Reading an antibody interface with an EexN family lipoprotein

The target is an EexN family lipoprotein from Piscirickettsiaceae: MIKNTSKLALAATVALLVGACSEATRSPDWYIQHTHAQANKFTECQQKPELKESPNCIAAVEAEVVISKGNEAIKAYLDEKGLKREL

The starting binder is an antibody Fv: VH: QVQLVQSGAEVKKPGASVKVSCKASGYNFSKGLMNWVRQAPGQGLEWMGWIAPRIGYTNYAQKVQGRVTMTADTSTSTAYMDLRSLRSDDTAVYYCARSRADDDGTYYFRMDVWGQGTTVTVSS VL: DIVMTQTPLSLSVTPGQPASISCKSSQSVSDDFGEIYLYWYLQKPGQPPQLLIYEASKRFSGVPDRFSGSGSGTDFTLKISRVEAEDVGIYYCMQDRYRPYTFGQGTKVEIK

Here is the predicted structure of the unmutated complex.
């Protein structure tokens, strides 16, 4: 229910004109492991051109490249990085 | 009030294409996702993909990637699933199922409303 | 693809008695923030599937409280405390953590 980006009651914005109540900064690897958050962020970034250069939009777009190739590509990516959900 | 009404049954030969429509009413069609799920006779459910009509953003199951195109017409609140190069194992009931979004555009991925299904039979 | 394995595949239940269905995933469908990408759907005879449970344990609107879901990680359970005639159909678990989204094989529940 609550968005990952708002779980700390913070609105995360990386644009220089926005205040310090920004969402947490996430890596592409984080988005690859949180695909609902990734799809929501990706959609937001496609609708709001002013966010294109924000770190989270860059990360969500990078994650989309791997996610769009399917579960086998995700598994290969996570294995190469040594990332596991259970860690 | 939310309703998804699908196009009628289709009979096709191997190698042909089929385009199934799903007309939505009772909610803001452009805000959610439209999923497509199929069910072969006597078998379970298989997710094929979704489209986000808001931006034309699609995600396909790898198994059907390259043969499927999902589109949406927001002016008629209708989603389409086009499956090409049909094979006999594409015989199934095809369902559309929506995932809603809240007022700020956040998707809830659960498939909470389903169409009645469209039977597609592929036989030689 | 994440394989969702349901047991049993078929149940025959006396009206008013409980039923329990297990769903095991080949990979975790929970994340490190506690979000759970597990759902239960019911397909009644001749009908499309309908959503029962989301986030493993949350009942969808209008679903009676005799339905309850539990579990995390790879092991999940749907329980029906008192099976009624209207509960007949095929129950599917489903995950949407990783694409493609995948369903279990289904568990057919019948009244005997």
């Amino acid at each position: 229910m609550i968005k990952n980006t708002s779980k700390l009651a913070l609105a995360a914005t990386v644009a220089l004109l926005v205040g310090a109540c920004s969402e947490a900064t996430r890596s592409p690897d984080w988005y690859i492991q949180h695909t609902h958050a990734q799809a929501n962020k990706f959609t937001e970034c496609q609708q709001k051109p002013e966010l294109k250069e924000s770190p989270n939009c860059i990360a969500a777009v990078e994650a989309e490249v791997v996610i769009s190739k399917g579960n086998e590509a995700i598994k290969a990516y996570l294995d190469e990085k040594g990332l596991k959900r259970e860690l | 009030q939310v309703q998804l009404v699908q196009s009628g049954a289709e009979v096709k030969k191997p190698g042909a294409s089929v385009k199934v429509s799903c007309k939505a009413s009772g909610y803001n069609f452009s805000k959610g996702l439209m999923n497509w799920v199929r069910q072969a006779p006597g078998q379970g459910l298989e997710w094929m993909g979704w489209i986000a009509p808001r931006i034309g953003y699609t995600n396909y199951a790898q198994k059907v990637q390259g043969r499927v195109t999902m589109t949406a017409d927001t002016s008629t609140s209708t989603a389409y699933m086009d499956l090409r190069s049909l094979r006999s194992d594409d015989t199934a009931v095809y369902y559309c199922a929506r995932s809603r979004a809240d007022d700020d555009g956040t998707y809830y991925f659960r498939m909470d409303v389903w169409g009645q299904g469209t039977t597609v039979t592929v036989s030689s | 693809d994440i394989v969702m394995t349901q047991t049993p595949l078929s149940l025959s239940v006396t009206p008013g008695q409980p039923a329990s269905i297990s769903c095991k995933s080949s990979q975790s469908v929970s994340d490190d923030f506690g979000e759970i990408y597990l759902y239960w759907y019911l397909q009644k005879p001749g009908q499309p599937p309908q959503l029962l449970i989301y986030e493993a344990s949350k009942r969808f609107s209008g679903v009676p409280d005799r339905f309850s879901g539990s579990g995390s990680g790879t092991d999940f359970t749907l329980k029906i405390s008192r099976v009624e005639a209207e509960d007949v159909g095929i129950y599917y678990c489903m995950q949407d953590r990783y694409r493609p989204y995948t369903f279990g094989q289904g568990t057919k529940v019948e009244i005997k």

Binder residues carry H: for the heavy chain or L: for the light chain, numbered sequentially along each, and residues without a prefix belong to the target. Every verdict on binding comes from assessing a predicted structure, so neither structures nor outcomes are measured.

The site is mostly helical. The heavy chain's CDR-H2 and CDR-H3 loops meet the stretch from His36 to Gln47, along with Glu64. The light chain's CDR-L1 and CDR-L3 loops gather around His34, Thr35 and His36 and reach toward Arg26 and Ile67. Each mutant is built on and compared with the working design, meaning the best so far.

1. What happens with H:T106I, H:Y107F and L:Y98F together? In CDR-H3, H:Thr106 grazes Asn40, while H:Tyr107 lies against Asn40 and Thr43 and hydrogen-bonds to Asn40 through its backbone. In CDR-L3, L:Tyr98 rests on Thr35 and Ile74.

Prediction: The mutant is expected to be a stronger binder and becomes the working design. Contacts at the swapped heavy-chain positions are unchanged, L:Phe98 moves to Gln33, and L:Gln27 reaches Leu87. Shedding a hydroxyl may let the light-chain ring settle differently, though no swap can be credited alone.

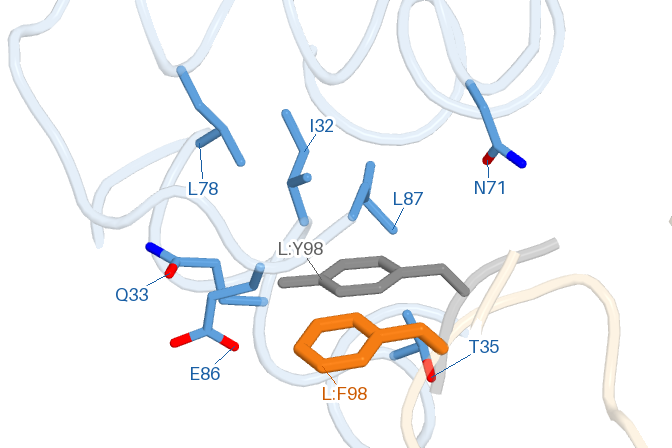
L:Y98F near Gln33 and Thr35, with the old side chain gray, the new one orange and target residues blue. Each close-up shows one of several predicted models, with close polar atoms joined by dashes; a bond that most other predictions lack is treated as absent in the text.

2. How does L:R97A fare on its own? L:Arg97, in CDR-L3, forms a salt bridge with Glu86 and uses its backbone to hydrogen-bond to Thr35.

Prediction: This swap is predicted to improve binding and is carried forward. Alanine gives up the salt bridge but keeps the backbone bond. H:Gln62 and L:Gln27 now bond to the backbones of Asn71 and Arg85 respectively, and L:Asp31 shifts from His34 to Leu87. A small side chain may let the end of the target chain fit more comfortably, outweighing the lost charge pair.

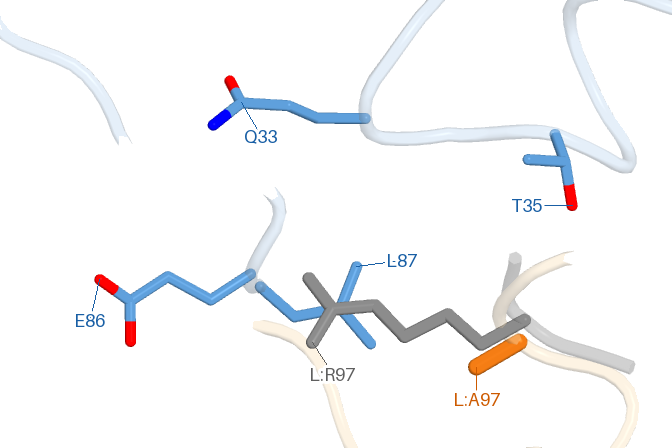
L:R97A beside Thr35 and Glu86.

3. What follows from L:S30T, L:F33E, L:D96N and L:R99Y? In CDR-L1, L:Ser30 brushes Leu87, and L:Phe33 only skims Arg26, Trp30 and His34. In CDR-L3, L:Asp96 hydrogen-bonds to His36 by side chain and backbone, and the backbone of L:Arg99 bonds to Arg85.

Prediction: The mutant outperforms the working design in silico, and all four swaps stay. L:Glu33 forms a salt bridge with Arg26, and L:Tyr99 adds packing against Thr35 and Ile67 while retaining the backbone bond. L:Thr30 and L:Asn96 keep their predecessors' contacts. The new charge pair and ring packing are plausible contributors, but their shares cannot be separated.

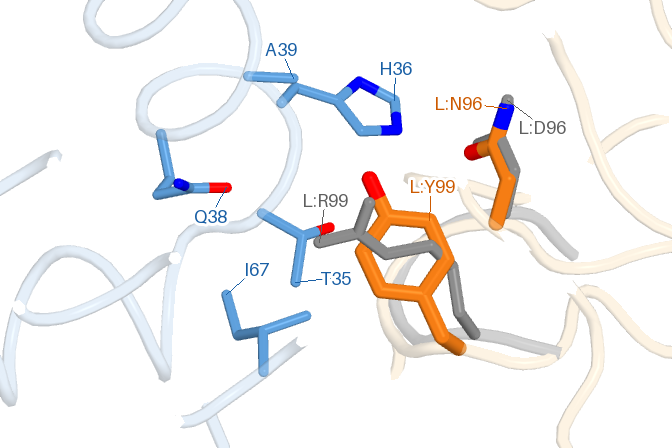
L:R99Y and L:D96N with Thr35, His36 and Ile67.

4. Where do H:R54Y, H:N59Y and L:S28G lead? In CDR-H2, H:Arg54 leans on Gln47 and hydrogen-bonds to it, and H:Asn59 just reaches Ile67. L:Ser28, in CDR-L1, grazes Leu87.

Prediction: The result is a poorer predicted binder and is set aside. H:Tyr54 touches Gln47 without the hydrogen bond, H:Tyr59 packs against Ile67 and bonds to its backbone, and L:Gly28 stays peripheral. The lost Gln47 bond or a floppier glycine-containing loop may cost more than the new contacts supply.

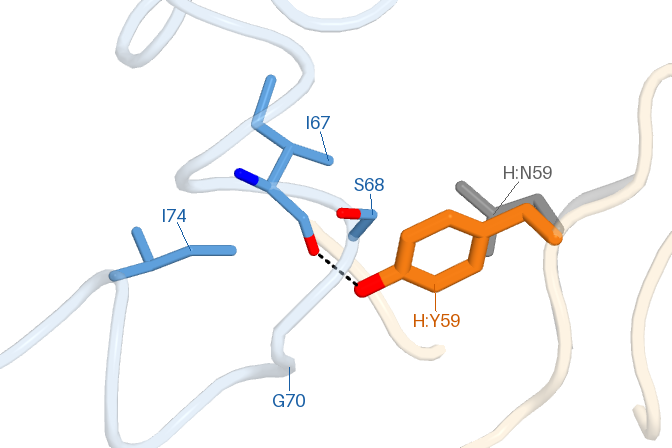
H:N59Y near Ile67 and Ser68.

5. What about H:R54V, L:F98Y and L:Y99L? H:Arg54 bonds to Gln47, and L:Phe98 now sits among Gln33, Arg85, Glu86 and Leu87. L:Tyr99 covers Thr35 and Ile67, its backbone bonded to Arg85.

Prediction: These swaps are expected to hurt greatly and are dropped. The pose shifts, and H:Val54 merely rests on Gln47. L:Tyr98 bonds to the Arg85 backbone but packs against that residue alone, while L:Leu99 hardly reaches Ile67, Asn71 and Arg85. Thinner packing across CDR-L3 is a likely cause.

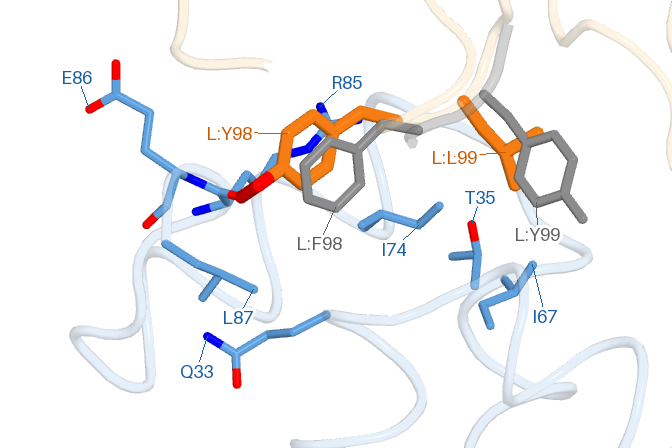
L:F98Y and L:Y99L with Gln33, Thr35, Ile67 and Arg85.

6. How do H:G105L, H:F109Y and L:S28A play out? In CDR-H3, H:Gly105 brushes Asn40 and H:Phe109 presses on His36 and Ala39. L:Ser28 lightly touches Leu87.

Prediction: The mutant underperforms badly in silico and is not kept. The complex cannot be modelled reliably, so there are no new contacts to read. A hydroxyl may be unwelcome beside Ala39, or the loop may need the backbone freedom of glycine.

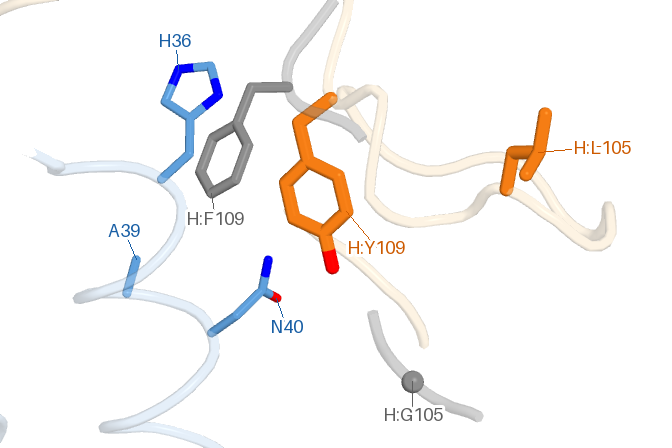
H:F109Y and H:G105L laid onto the working design's pose near His36, Ala39 and Asn40.

7. What does L:Y99I do alone? It puts a branched aliphatic side chain in place of the ring lying on Thr35 and Ile67.

Prediction: This mutant is expected to be a weaker binder, so tyrosine stays. L:Ile99 only grazes Asn71, losing the packing and the backbone bond to Arg85. The hydrogen bonds from H:Gln62 and L:Gln27 also disappear. Hydrophobic character alone seems insufficient here, probably because isoleucine lacks the ring's reach and flat face.

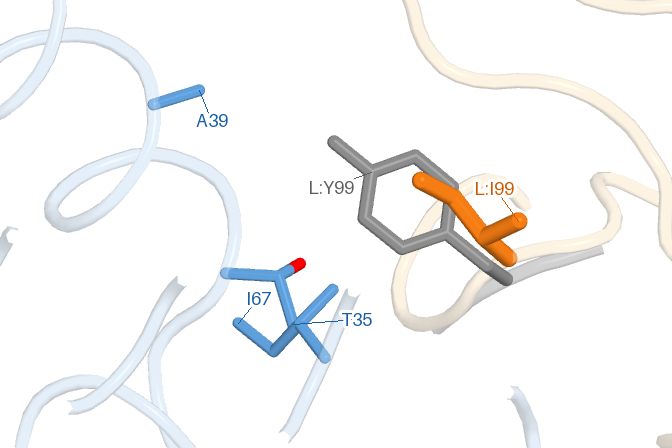
L:Y99I beside Thr35, Ala39 and Ile67.

8. What comes of H:F107S, L:S28M, L:F98E and L:Y99L? H:Phe107 lies on Asn40 and Thr43, and L:Ser28 skims Leu87. L:Phe98 contacts Gln33 and Arg85 through Leu87, while L:Tyr99 covers Thr35 and Ile67.

Prediction: The combination is predicted to impair binding severely and is discarded. No dependable pose emerges. Removing three aromatic rings probably strips away much of the packing, and L:Glu98 could bring a negative charge close to Glu86.

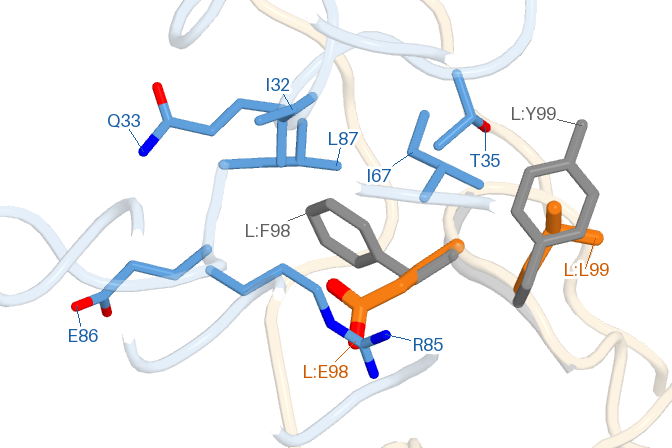
L:F98E and L:Y99L overlaid on the working design's pose near Gln33, Ile67 and Glu86.

9. How does the design respond to H:Y57T, H:F109S and L:Y99F? H:Tyr57, in CDR-H2, nestles against Ala39, Phe42 and Glu64 and hydrogen-bonds to Glu64. H:Phe109 meets His36 and Ala39, and L:Tyr99 meets Thr35 and Ile67.

Prediction: This is a far poorer predicted binder, and the working design stands. Its placement on the target is uncertain. Shrinking the heavy-chain rings around Ala39 may leave a gap, so the result says little about the subtler swap at L:Tyr99.

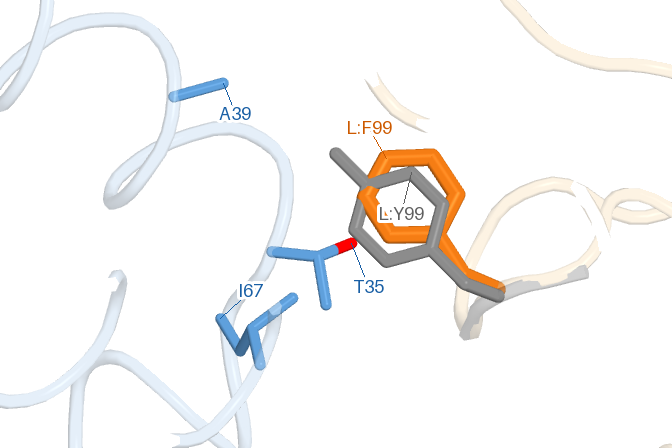
L:Y99F superimposed on the working design's pose beside Thr35 and Ile67.

10. What is the effect of L:Y99W alone? A larger ring system replaces the tyrosine that rests on Thr35 and Ile67 and bonds through its backbone to Arg85.

Prediction: The swap is expected to hurt substantially and is rejected. L:Trp99 packs against Thr35 and His36, giving up Ile67 and the Arg85 bond. Hydrogen bonds from H:Arg54, H:Gln62 and L:Gln27 vanish too, suggesting that the bulk disturbs both chains' fit. Together with the isoleucine result, this points to a space suited to tyrosine's shape.

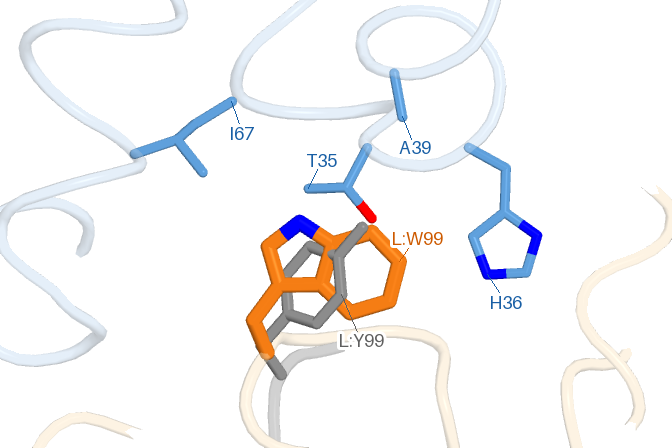
L:Y99W with Thr35, His36 and Ile67.

11. What does reversing a charge with H:R54E do? H:Arg54 lies against Gln47 and hydrogen-bonds to it.

Prediction: The mutant performs about the same in silico, and arginine is retained. H:Glu54 still hydrogen-bonds to Gln47, though without the packing. Glutamine's neutral amide can both donate and accept hydrogen bonds, which may explain why either charge serves.

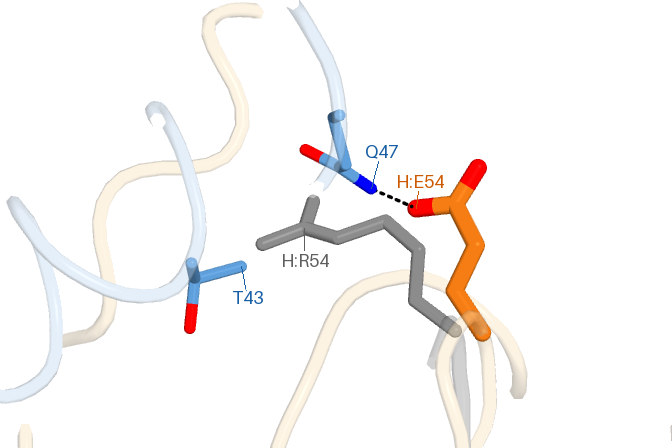
H:R54E near Thr43 and Gln47.

12. What about H:I55V, H:T58F and L:N96M? In CDR-H2, H:Ile55 fits against Thr43, Gln46 and Gln47, and H:Thr58 just reaches Glu64. L:Asn96 hydrogen-bonds to His36.

Prediction: The mutant is expected to be a much weaker binder and goes no further. Without a trustworthy pose, chemistry is the only guide. Methionine cannot reproduce asparagine's side-chain hydrogen bonding, valine offers less packing surface, and phenylalanine could crowd CDR-H2.

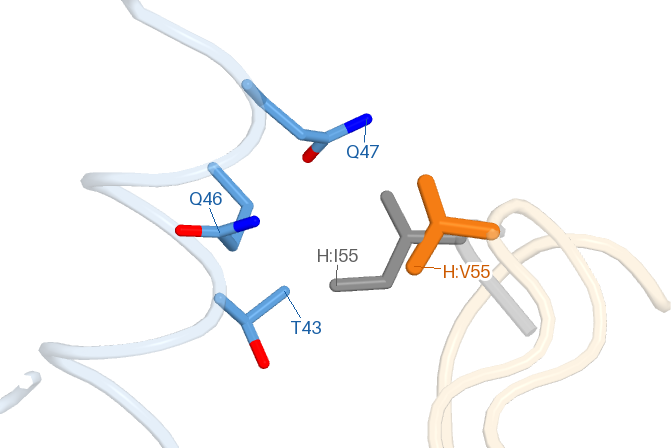
H:I55V laid onto the working design's pose by Thr43, Gln46 and Gln47.

13. Where do H:R54H, H:N59F, H:G105S and H:F107L take the design? H:Arg54 bonds to Gln47, H:Asn59 brushes Ile67, and H:Gly105 brushes Asn40. H:Phe107 spans Asn40 and Thr43.

Prediction: They are predicted to impair binding sharply, and none is adopted. The antibody finds no convincing placement, so contacts cannot explain the loss. Altering CDR-H2 and CDR-H3 together may spoil their joint fit along the helix.

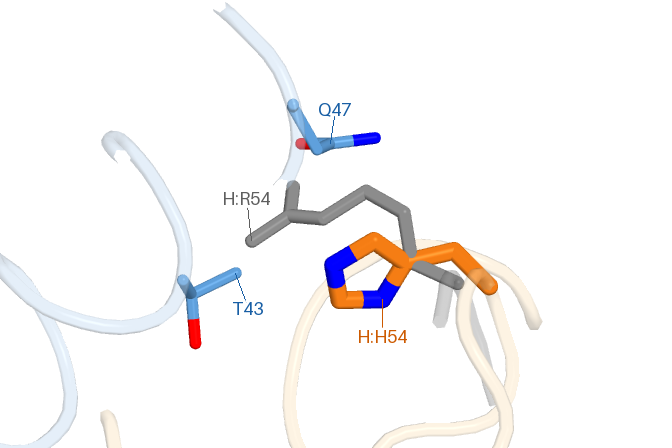
H:R54H overlaid on the working design's pose near Thr43 and Gln47.

14. How do H:R54I, H:Y57A, L:Y37L and L:A97M fare? H:Arg54 bonds to Gln47, and H:Tyr57 engages Ala39, Phe42 and Glu64. L:Tyr37, in CDR-L1, touches His36 and Leu87, while the L:Ala97 backbone bonds to Thr35.

Prediction: The mutant underperforms by a wide margin in silico and is left behind. Its binding geometry is unresolved. Isoleucine and alanine side chains cannot hydrogen-bond to Gln47 or Glu64, and losing the tyrosine rings probably hollows out the interface on both chains.

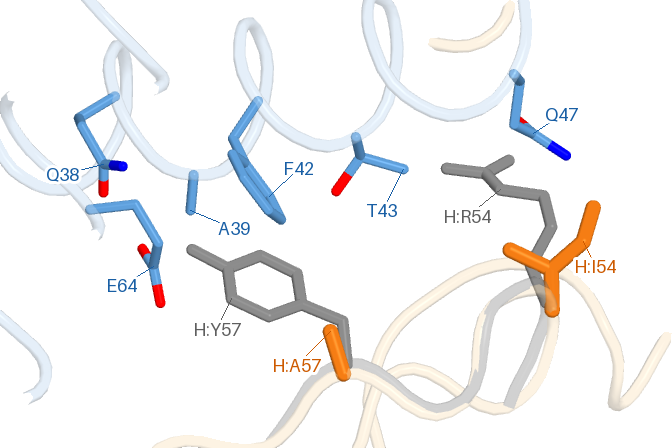
H:Y57A and H:R54I placed on the working design's pose with Phe42, Gln47 and Glu64.

15. What results from H:Y57W, H:G105R and L:S28G? H:Tyr57 sits against Ala39 and Phe42 and bonds to Glu64. H:Gly105 and L:Ser28 make glancing contact with Asn40 and Leu87 respectively.

Prediction: The mutant is a much poorer predicted binder and is not retained. No reliable structure shows why. Tryptophan is aromatic but bulkier than tyrosine and lacks its hydroxyl, while removing or adding glycine could reshape either of the other loops.

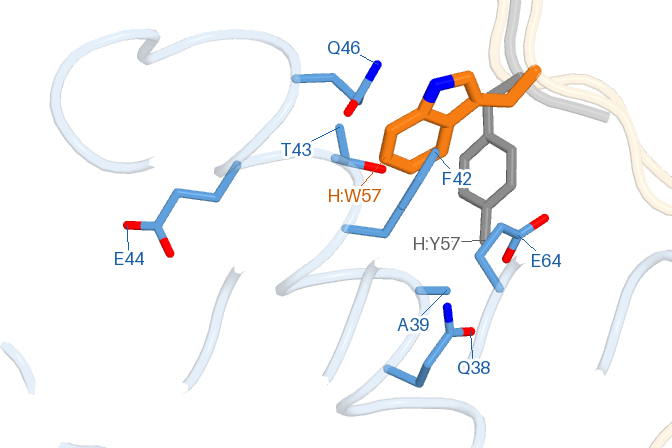
H:Y57W superimposed on the working design's pose near Ala39, Phe42 and Glu64.

16. What happens with H:N59L, H:D104L, L:Y37W and L:Y99T? H:Asn59 skims Ile67, and H:Asp104, in CDR-H3, has no consistent target partner. L:Tyr37 rests on His36 and Leu87, and L:Tyr99 on Thr35 and Ile67.

Prediction: The set is expected to hurt considerably, leaving the working design unchanged. The modelled complex is too uncertain to interpret. Threonine probably falls short where isoleucine did in replacing L:Tyr99, although the other swaps may contribute.

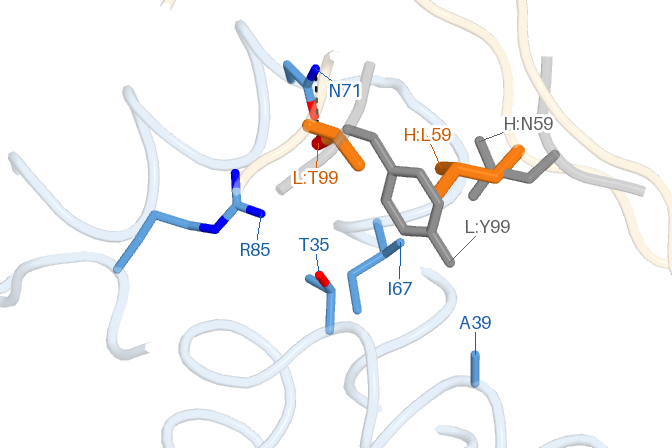
L:Y99T and H:N59L with Thr35, Ile67 and Asn71.

17. How do H:Y57L, L:Q27H and L:N96H affect the design? H:Tyr57 contacts Ala39, Phe42 and Glu64. L:Gln27, in CDR-L1, hydrogen-bonds to the Arg85 backbone, and L:Asn96 bonds to His36.

Prediction: The swaps are predicted to impair binding greatly and are dropped. No credible pose is found. Leucine has no polar group for Glu64, and rigid histidine rings may not present donors and acceptors where the amides did.

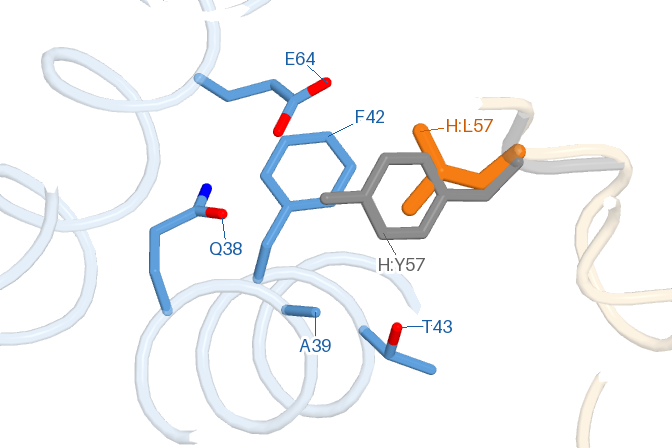
H:Y57L laid onto the working design's pose beside Phe42 and Glu64.

18. What follows from H:Y57F, L:D31G, L:Y37S and L:N96M? H:Tyr57 bonds to Glu64 while resting on Ala39 and Phe42. L:Asp31 touches Leu87, L:Tyr37 touches Leu87 and His36, and L:Asn96 bonds to His36.

Prediction: This mutant is expected to be a far weaker binder and is set aside. Its position on the target is unclear. Phenylalanine lacks the hydroxyl for Glu64, and the light-chain swaps probably loosen the fit around His36 and Leu87, but no single cause is isolated.

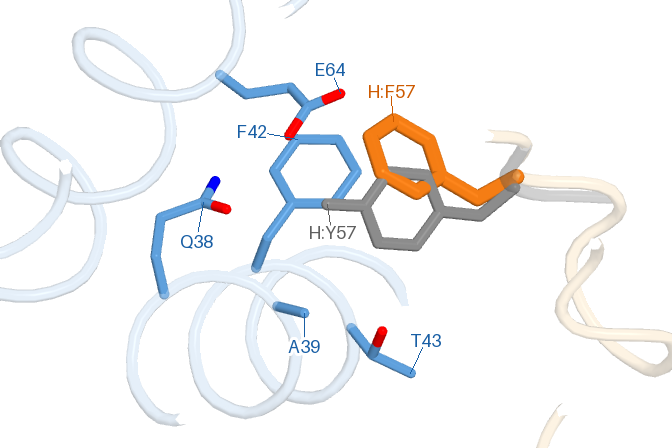
H:Y57F overlaid on the working design's pose with Ala39, Phe42 and Glu64.

The best design overall is mutant 3, a far better predicted binder than the start, with a confidently modelled interface. It carries H:T106I, H:Y107F, L:S30T, L:F33E, L:D96N, L:R97A, L:Y98F and L:R99Y.

Its sequence is: VH: QVQLVQSGAEVKKPGASVKVSCKASGYNFSKGLMNWVRQAPGQGLEWMGWIAPRIGYTNYAQKVQGRVTMTADTSTSTAYMDLRSLRSDDTAVYYCARSRADDDGIFYFRMDVWGQGTTVTVSS VL: DIVMTQTPLSLSVTPGQPASISCKSSQSVTDDEGEIYLYWYLQKPGQPPQLLIYEASKRFSGVPDRFSGSGSGTDFTLKISRVEAEDVGIYYCMQNAFYPYTFGQGTKVEIK

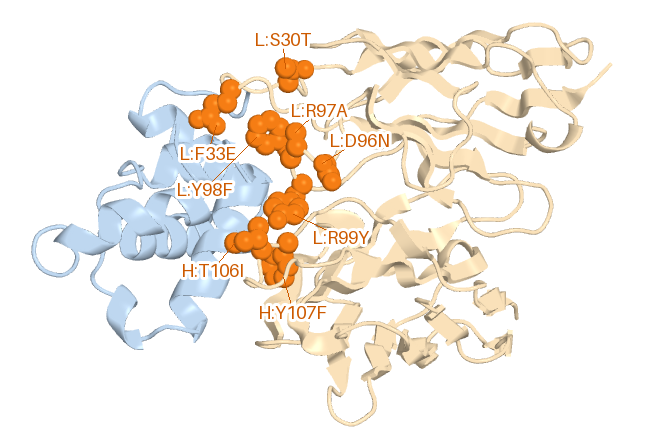
The whole final complex, with the target pale blue, the binder pale orange and side chains that differ from the start as orange spheres.

For this target, the predictions favor aromatic packing supported by well-placed polar groups. On the heavy chain, H:Trp50, H:Tyr57, H:Phe107 and H:Phe109 join H:Ile55 along the helix from His36 to Gln47, with H:Tyr57 also bonding to Glu64. At H:54, either arginine or glutamate supplies a hydrogen bond to Gln47.

On the light chain, they favor a small L:Ala97, followed by L:Phe98 against Gln33 and the target's tail, and L:Tyr99 across Thr35 and Ile67. Around these, L:Asn96 and L:Tyr37 hold His36, L:Gln27 bonds to the Arg85 backbone, and acidic L:Glu33 pairs with Arg26.

The clearest predicted preferences come from single swaps: alanine over arginine at L:97, and tyrosine over isoleucine or tryptophan at L:99. Less directly, since the evidence comes from combined swaps, the predictions argue against replacing H:Tyr57, trading interface rings for small side chains, or disturbing the hydrogen bonds to His36.